Researcher: Here are the two starting sequences, beginning with the target, a small protein of 71 residues.
Target: MTKYLVEICTFHGPTRQRRWHRVHQGGSRVECQRWVEELVAVFPTEEEARRSFGLTRERARQVYRIRGVRA
Starting nanobody, the binder: QVQLVESGGGLVQAGGSLRLSCAASGRSFRFYEMGWFRQAPGKEREFVAAINHSGDTTYYADSVKGRFTISRDNAKNTVYLQMNSLKPEDTAVYYCAAKIVGPLTGDEGGYAYWGQGTQVTVSS

Modelled complex:
């Protein structure tokens, strides 16, 4: 059975090395994509998104990935 | 937006127990990591406990580990702090705080939303 992970990118150290962290797991790519869109919808304004993440809502969608893994 | 309201504080004797509750408004609660912080008079606010958005991961300050338990009920939009074996040094205003699960690129890692606090007083 394939499981799907939603992962978020962070940057670490003086070289800003990219690292991925799991924040959600789902049974399908479609469910995981919906989860990401629901999360992004939490930011009702660009100002609130910048205050909470230092990012715009559009950029917030770009720091997630969905990755399939064998169970 | 999320609004947070703490309750359950009060006066208790050393060795006693209290349970704090934090009610969150809104349908987005399931996307928030939650934390409890405390501030005693004349001191800086300090971390007490945190729980991730799903409830499956918790963290505690060393001073409360083994005595306090954080939990959440996402169906009720509520976070709890069970405080056992209370000591006078646990006396403080306790704050519930939230930060969204999300990108950490450029993120300061801080909690964006805070309650007004609830007083806990532990007498000797």
């Amino acid at each position: 059975m394939t499981k799907y992970l939603v992962e978020i990118c962070t940057f670490h150290g003086p070289t800003r090395q990219r690292r991925w962290h799991r924040v959600h797991q789902g049974g399908s790519r479609v469910e995981c994509q919906r989860w990401v869109e629901e999360l992004v919808a939490v930011f009702p304004t660009e100002e609130e998104a910048r205050r909470s993440f230092g990012l715009t809502r559009e950029r917030a969608r770009q720091v997630y990935r969905i990755r399939g893994v064998r169970a | 937006q999320v609004q947070l309201v703490e309750s359950g504080g009060g006066l208790v004797q050393a060795g006693g127990s209290l349970r704090l509750s934090c009610a969150a408004s809104g349908r987005s609660f399931r996307f928030y990591e939650m934390g409890w912080f405390r501030q005693a008079p004349g001191k800086e606010r300090e971390f007490v406990a945190a729980i991730n958005h799903s409830g499956d991961t918790t963290y505690y300050a060393d001073s409360v580990k083994g005595r306090f338990t954080i939990s959440r009920d996402n169906a009720k939009n509520t976070v709890y702090l069970q405080m056992n074996s209370l000591k006078p040094e646990d006396t403080a205003v306790y704050y519930c705080a939230a930060k969204i699960v999300g990108p950490l690129t450029g993120d300061e890692g801080g909690y964006a939303y805070w309650g007004q606090g609830t007083q806990v007083t532990v007498s000797s």
Which part of the target are we aiming at, and how far can I trust what you tell me?

Modeller: The site is a groove between strands and helices. Target residues Ile8, Thr10, His21, Arg22 and Val23 come from the strands; Trp35, Glu38, Leu39, Val42, Glu48, Arg51 and Ser52 from the helices; Phe43, Pro44 and Tyr64 from loops. So it mixes a greasy core with charged edges. All of this, shapes and verdicts alike, is computed, and no experiment stands behind it. Numbers run straight along each chain, not in an antibody scheme. The starting nanobody is the first template, and the model can't place it on the target with any confidence.

Researcher: The first round combines I100V + G102E + P103R, all in the binder's CDR3 loop. What did the old residues touch, and what is the expected effect on binding?

Modeller: With no trustworthy placement, I can't assign contacts to Ile100, Gly102 or Pro103. The combination is expected to diminish binding, so the template stays. The new residues have no reliable contacts either, so the cause stays open, and the three mutations can't be told apart.

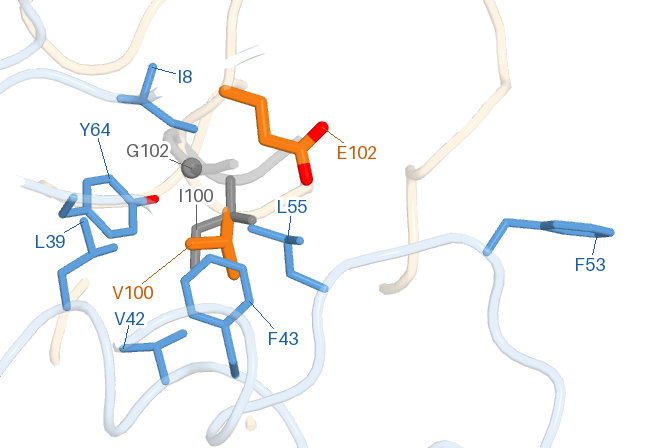
Close-up of I100V and G102E, old side chains gray and new ones orange, near the target's Leu39, Val42, Phe43 and Phe53 in blue. Each close-up shows one of several predicted models, with close polar atoms joined by dashes; only those that persist from model to model count as bonds in the text.

Researcher: Next is Y113W, late in CDR3, swapping one aromatic ring for a larger one. Tyr113 has no dependable contacts yet. Is the variant an upgrade or a downgrade?

Modeller: Neither; the prediction is a sideways move, and the template is unchanged. Trp113 can't be placed reliably, so the contacts offer no explanation.

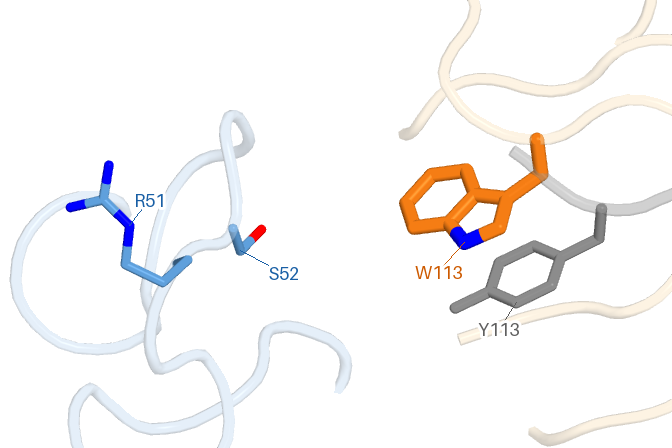
Close-up of Y113W beside the target's Arg51 and Ser52.

Researcher: Then L104S, which puts a small polar residue in the middle of CDR3. Leu104 has no dependable contacts to lose. Does the mutation favour or disfavour binding?

Modeller: It does neither, by the prediction, and the template stays. Ser104 makes no lasting contact with the target. That would fit a position facing away from the interface, though this is only an inference.

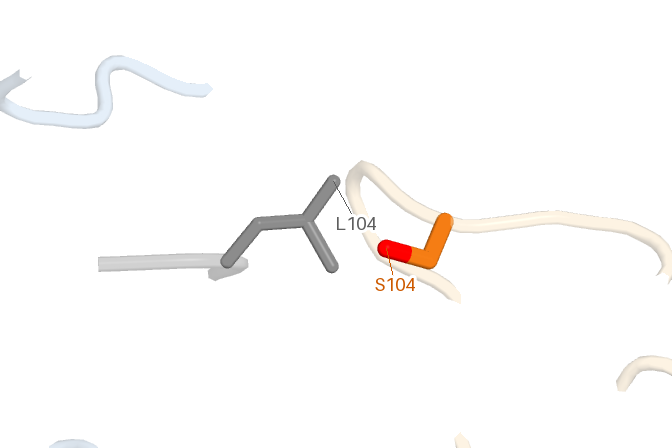
Close-up of L104S, with the old binder laid onto the new pose; no target residue is close enough to be drawn.

Researcher: Now CDR2: H53N. I have no reliable contacts for His53. Is the mutation harmful or helpful to the complex?

Modeller: Helpful, according to the model, and Asn53 joins the template. Its side chain hydrogen-bonds to the backbone of the target's Val23. A compact polar side chain probably suits that spot, but I can't say what His53 was doing there.

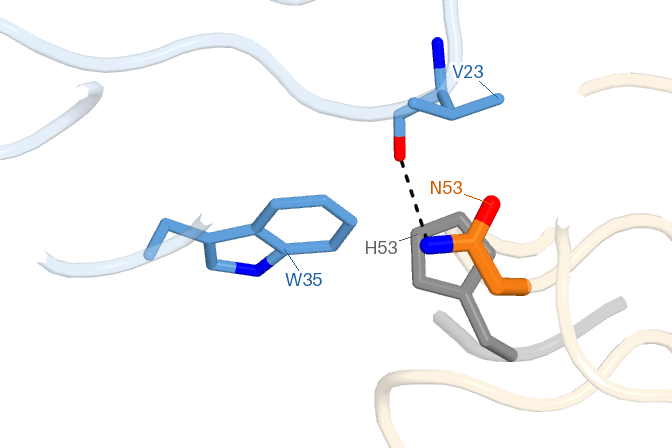
Close-up of H53N near the target's Val23 and Trp35.

Researcher: With that template, Phe31 in the binder's CDR1 lies against the target's Trp35, Glu38, Leu39 and Val42. What is the expected effect of F31L?

Modeller: It is expected to diminish binding severely, so Phe31 stays. Leu31 leaves no pose I would rely on. Leucine is still greasy, but it is smaller and has no ring, so the likely loss is the broad aromatic surface against the helix.

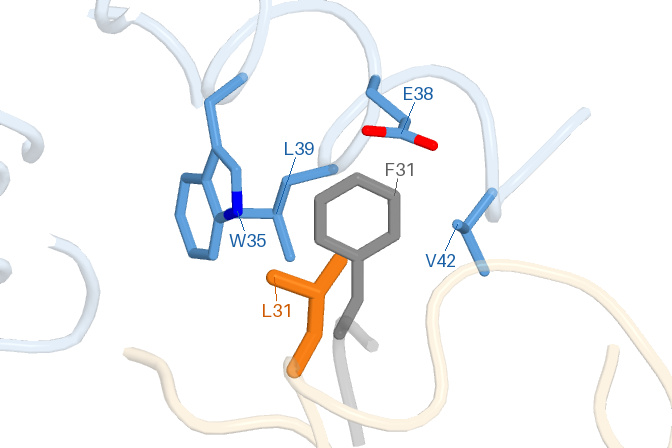
Close-up of F31L with the target's Trp35, Glu38, Leu39 and Val42.

Researcher: One residue along, Tyr32 only grazes the target's Val42 and Phe43. For Y32M, upgrade or downgrade?

Modeller: A predicted downgrade, and the template keeps Tyr32. The placement of Met32 is unreliable. Methionine is nonpolar but not aromatic, so the ring may matter more here than the light contact suggests.

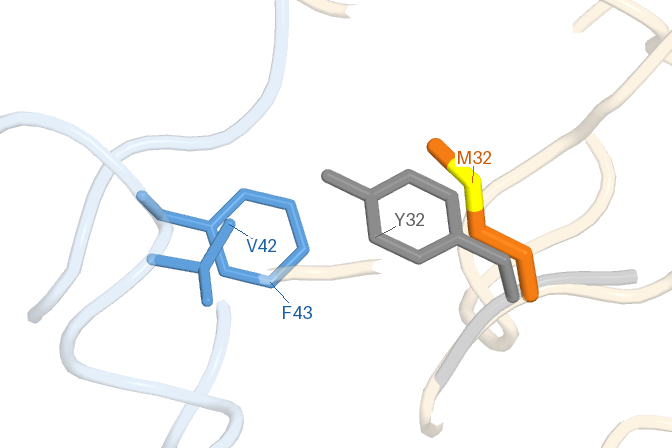
Close-up of Y32M near the target's Val42 and Phe43.

Researcher: Back to Phe31, still against Trp35, Glu38, Leu39 and Val42 of the target. Does F31Q favour or disfavour binding?

Modeller: It strongly disfavours binding in the prediction, and the template is untouched. Once again the confident pose disappears. Glutamine has no ring and is polar, which probably makes it a poor partner for a largely greasy patch.

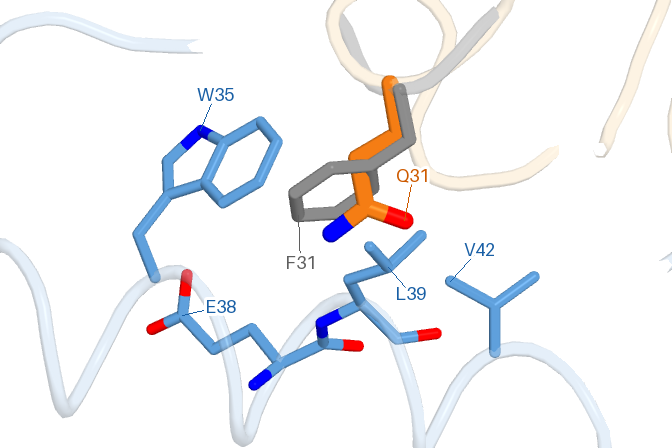
Close-up of F31Q, the variant laid onto the earlier design's pose, with the target's Trp35, Glu38, Leu39 and Val42.

Researcher: The next round pairs S28G in CDR1 with I100V in CDR3. Ser28 rests on the target's Val42; Ile100 sits among its Leu39, Phe43, Ser52 and Phe53. Harmful or helpful?

Modeller: Helpful, the model says, and both mutations enter the template. Gly28 now only skims Val42, while Val100 keeps all four of Ile100's contacts. Nearby, the binder's Arg27 reaches Val42 and its Tyr32 settles against Phe43. Less bulk at 28 may give those neighbours room, but the pair was tried together, so neither mutation can claim the gain.

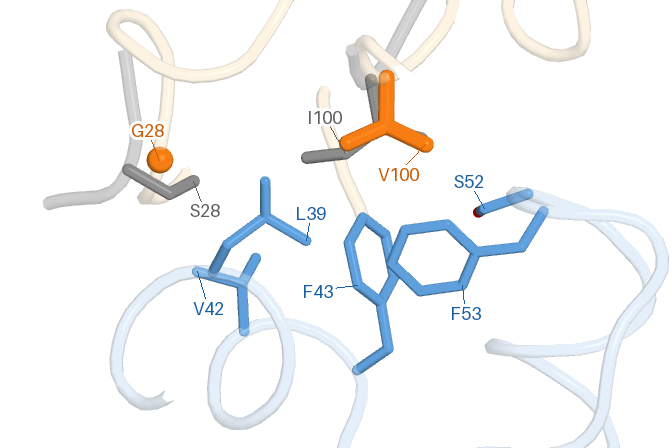
Close-up of S28G and I100V with the target's Leu39, Val42, Phe43, Ser52 and Phe53.

Researcher: Val100 now holds that pocket of Leu39, Phe43, Ser52 and Phe53. What is the expected effect of V100S?

Modeller: It is expected to diminish binding, so Val100 stays. Ser100 has no contacts I can trust. A small polar side chain probably gives too little greasy surface to a pocket lined with leucine and phenylalanine.

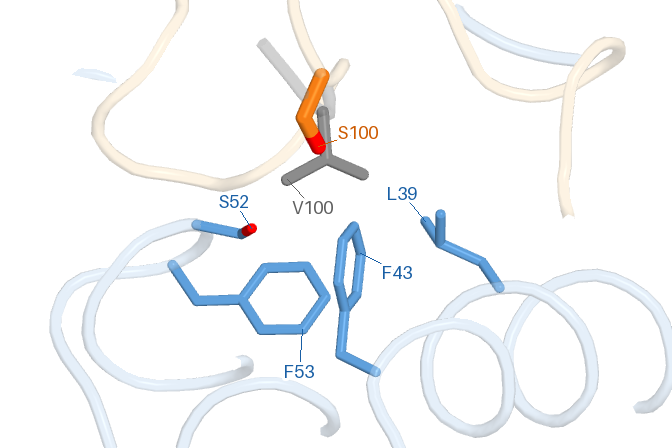
Close-up of V100S with the target's Leu39, Phe43, Ser52 and Phe53.

Researcher: Beside it, the binder's Val101 touches the target's Val23, and its backbone hydrogen-bonds to Tyr64. Is V101I an upgrade or a downgrade?

Modeller: A downgrade, as predicted, and Val101 is kept. The model no longer finds a dependable pose. Isoleucine is just as greasy but slightly larger, so the extra bulk may be the problem.

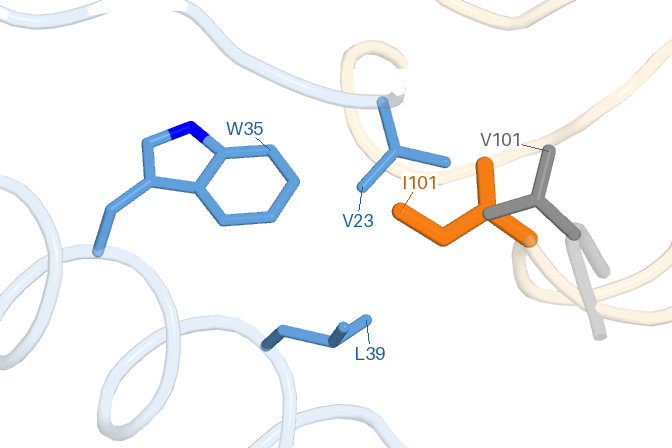
Close-up of V101I with the target's Val23, Trp35 and Leu39.

Researcher: Same position, same starting contacts, but V101P. Does it favour or disfavour binding?

Modeller: It favours binding, by a large predicted margin, and Pro101 joins the template. The pose shifts. Pro101 still meets Val23 and keeps the backbone bond to Tyr64, and it adds Trp35 and Leu39. The binder's Pro103 trades the target's Leu55 for Thr10 and His21, and its Arg27 gains Pro44. Proline is nonpolar and stiffens the backbone, which may hold the loop in a fitting shape.

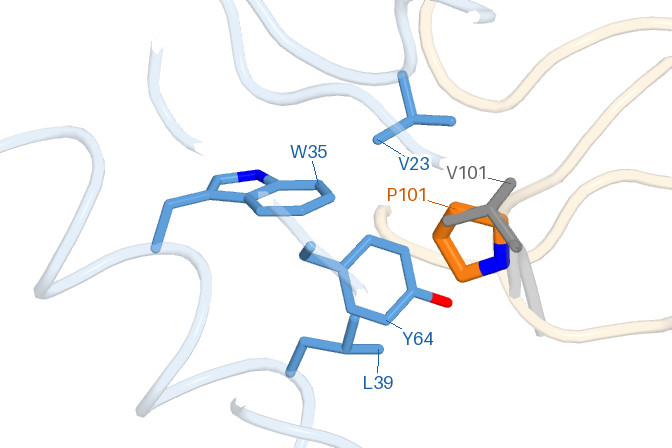
Close-up of V101P with the target's Val23, Trp35, Leu39 and Tyr64.

Researcher: In this template Phe31 still covers Trp35, Glu38, Leu39 and Val42. F31Y keeps the ring and adds a hydroxyl. Harmful or helpful?

Modeller: Harmful, in the model's view, so Phe31 remains. Yet Tyr31 keeps all four contacts and gains a hydrogen bond to the target's Glu38. The one listed loss is Arg27's contact with Pro44. The contacts don't really account for the result; perhaps a polar group is costly at this mostly greasy spot.

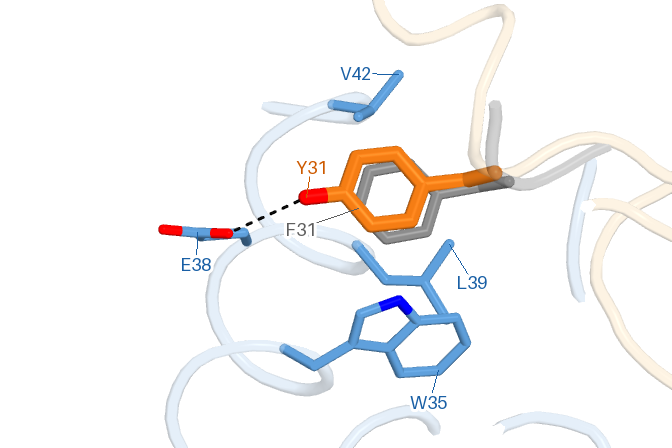
Close-up of F31Y with the target's Trp35, Glu38, Leu39 and Val42.

Researcher: What if F31Y comes with Y113F? Phe31's contacts are as before, and the binder's Tyr113 touches the target's Phe43 and Arg51 and hydrogen-bonds to Ser52. What is the expected effect?

Modeller: The pair is expected to diminish binding, and the template holds. Tyr31 again has its four contacts and the bond to Glu38. Phe113 rests on Arg51 and Ser52, but it has lost the hydrogen bond and Phe43. Gln1 of the binder gains Glu48, while its Ala112 leaves Arg51. F31Y alone already scored lower, so Y113F at least doesn't rescue it; its own effect remains unknown.

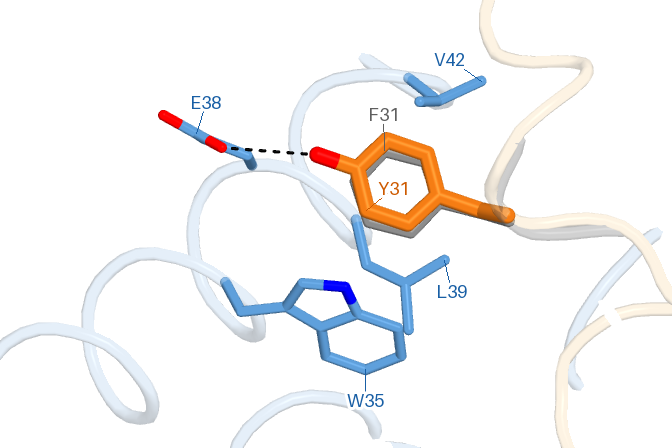
Close-up of F31Y, from the round that also carries Y113F, with the target's Trp35, Glu38, Leu39 and Val42.

Researcher: Pro101 touches Val23, Trp35 and Leu39, with its backbone bonded to Tyr64. Is P101R an upgrade or a downgrade?

Modeller: A steep downgrade, on prediction, so Pro101 stays. Arg101 keeps the backbone bond but moves to the target's Ile8 and His21, giving up all three greasy contacts. Around it, the binder's Ala112 and Tyr113 lose Arg51 and Phe43, and Val100 swaps Ser52 for Leu39. A long, charged side chain is a likely misfit where proline was compact and nonpolar.

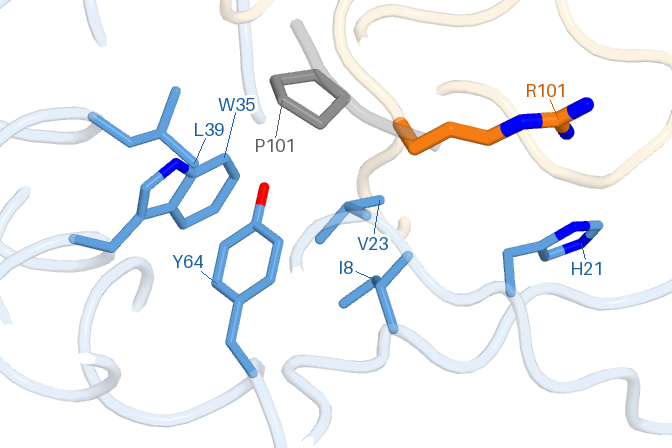
Close-up of P101R with the target's Ile8, His21, Val23, Trp35, Leu39 and Tyr64.

Researcher: The next round joins G28T in CDR1 and N53W in CDR2. Gly28 skims the target's Val42, and Asn53's side chain bonds to the backbone of Val23. Does the pair favour or disfavour binding?

Modeller: It strongly disfavours binding, the model predicts, and neither mutation is kept. Thr28 and Trp53 both lack a reliable placement. Tryptophan is far bulkier than asparagine and may not fit near Val23, but the round can't separate the two.

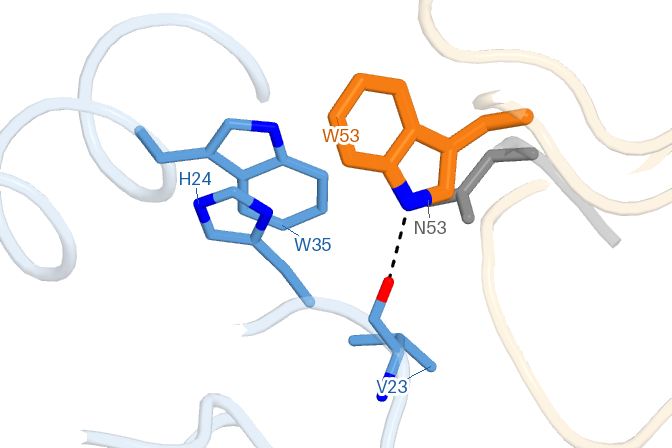
Close-up of N53W with the target's Val23, His24 and Trp35.

Researcher: Tyr32 now sits firmly on the target's Phe43. Is Y32F harmful or helpful?

Modeller: Neither; it is predicted to be roughly neutral, and the template keeps Tyr32. Phe32 holds the same contact with Phe43, though Arg27 loses Pro44. The hydroxyl seems dispensable, which fits the idea that the ring does the work.

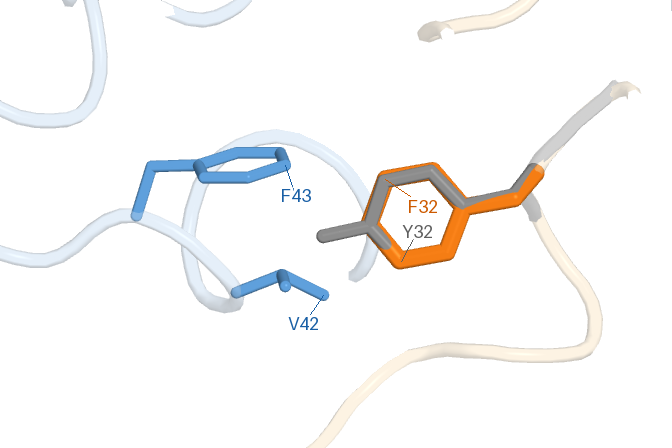
Close-up of Y32F near the target's Val42 and Phe43.

Researcher: Pro101 once more, with the same contacts to Val23, Trp35, Leu39 and Tyr64. This time the replacement is greasy: P101L. What is the expected effect?

Modeller: It is expected to diminish binding sharply, so Pro101 stays. No confident pose survives. Leucine is nonpolar too, so greasiness alone can't be what this position needs; proline's rigidity is the more plausible reason.

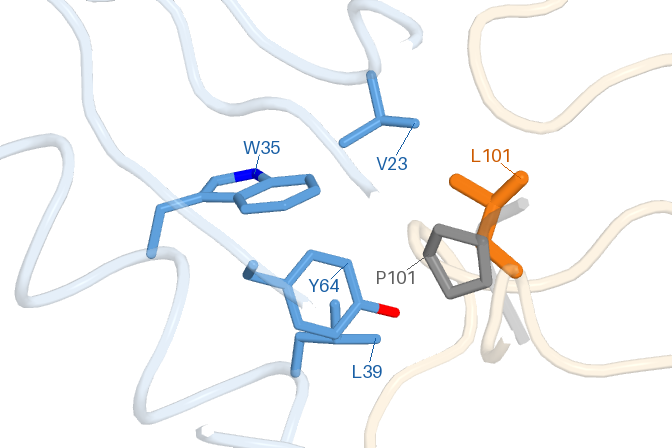
Close-up of P101L with the target's Val23, Trp35, Leu39 and Tyr64.

Researcher: Now a triple: Y32L + V100F + Y113E. Tyr32 sits on the target's Phe43; Val100 on Phe43, Ser52 and Phe53; Tyr113 on Phe43 and Arg51, with a hydrogen bond to Ser52. Upgrade or downgrade?

Modeller: A large downgrade, by prediction, and the template is unchanged. Leu32 holds nothing steadily. Phe100 keeps Val100's contacts and adds Leu39, but Glu113 only brushes Ser52. The binder's Pro101 also loses Trp35 and its backbone bond to Tyr64, and Arg27 loses Pro44. Losing two aromatic rings at once may be part of it, but the three mutations can't be untangled.

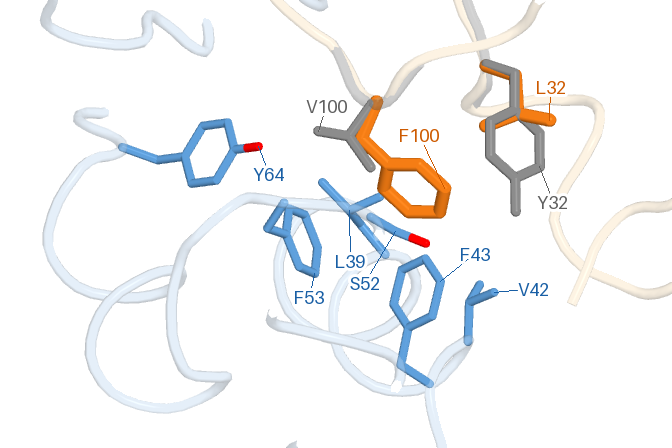
Close-up of Y32L and V100F with the target's Leu39, Val42, Phe43, Ser52, Phe53 and Tyr64.

Researcher: Another triple: E33D in CDR1 with G110D + A112R in CDR3. Glu33 grazes the target's Val23, Gly110 has no steady contact, and Ala112 touches Arg51 and bonds to it through its backbone. Does this favour or disfavour binding?

Modeller: It favours binding, the model predicts, and all three enter the template. Arg112 keeps the backbone bond, adds a side-chain hydrogen bond to Arg51's backbone and touches Ser52. Asp33 and Asp110 hold nothing steadily. Elsewhere in the binder, Arg27 forms a salt bridge with the target's Glu48, Gln1 reaches Glu48, and Tyr113 exchanges Phe43 for Ser52. Arginine's longer, polar side chain offers a likely reason, but the credit belongs to the trio.

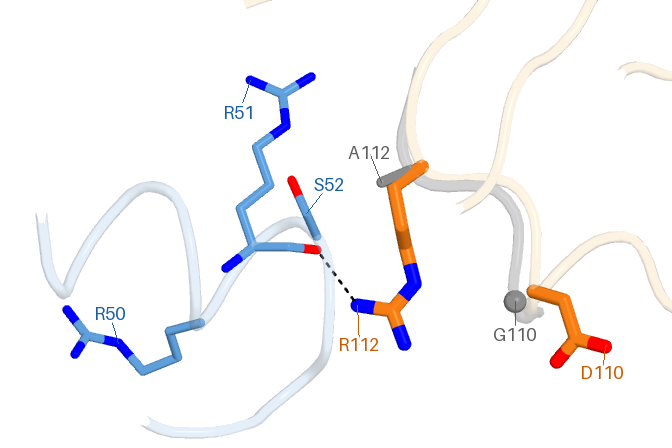
Close-up of G110D and A112R with the target's Arg50, Arg51 and Ser52.

Researcher: So where does the template stand now?

Modeller: This is the overall best. It carries S28G, E33D, H53N, I100V, V101P, G110D and A112R, and it is predicted to bind far better than the starting nanobody, with a confident pose.
Best design: QVQLVESGGGLVQAGGSLRLSCAASGRGFRFYDMGWFRQAPGKEREFVAAINNSGDTTYYADSVKGRFTISRDNAKNTVYLQMNSLKPEDTAVYYCAAKVPGPLTGDEGDYRYWGQGTQVTVSS

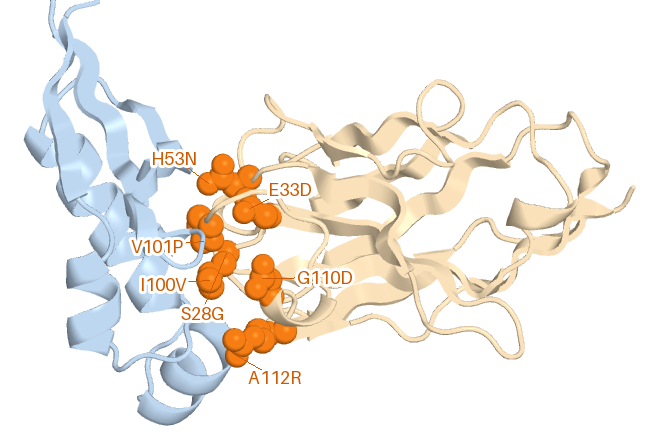
The whole complex, target pale blue and binder pale orange, with the side chains that differ from the start as orange spheres.

Researcher: What, then, does this target want from a binder?

Modeller: The predictions favour a greasy, aromatic centre with polar and charged contacts around it. At 31, they favour phenylalanine against Trp35, Glu38, Leu39 and Val42 of the target. Leucine and glutamine fare far worse, and even tyrosine, which keeps those contacts, falls short. At 32, an aromatic ring on Phe43 looks right: tyrosine and phenylalanine come out level, and methionine comes out worse.

In CDR3, position 101 favours proline over valine, isoleucine, leucine and arginine, so a compact, rigid residue seems to matter more than greasiness alone. Position 100 favours a modest greasy side chain such as valine over serine. Valine's edge over isoleucine is less certain, because that swap only came with other mutations.

At 53, asparagine is favoured over histidine, with its side chain bonded to Val23's backbone; tryptophan failed only in company. Arginine at 112 looks useful beside Arg51 and Ser52, though it arrived with two other changes. Tyr113 touches Arg51 and Ser52 and bonds to Ser52, but tryptophan there made no difference in the first template, and its other replacements were never tested alone.

Around the rim, opposite charges pair up: the binder's Arg27 with Glu48, Arg30 with Glu38, and Asp56 with Arg22. Those three were never mutated, so their worth is inferred from the pose.

What to avoid, on these predictions, is a polar side chain at 31 or 100, the loss of the ring at 32, and anything but proline at 101 among the residues tried. And a new contact is no guarantee: F31Y gains a hydrogen bond and is still predicted to bind less well.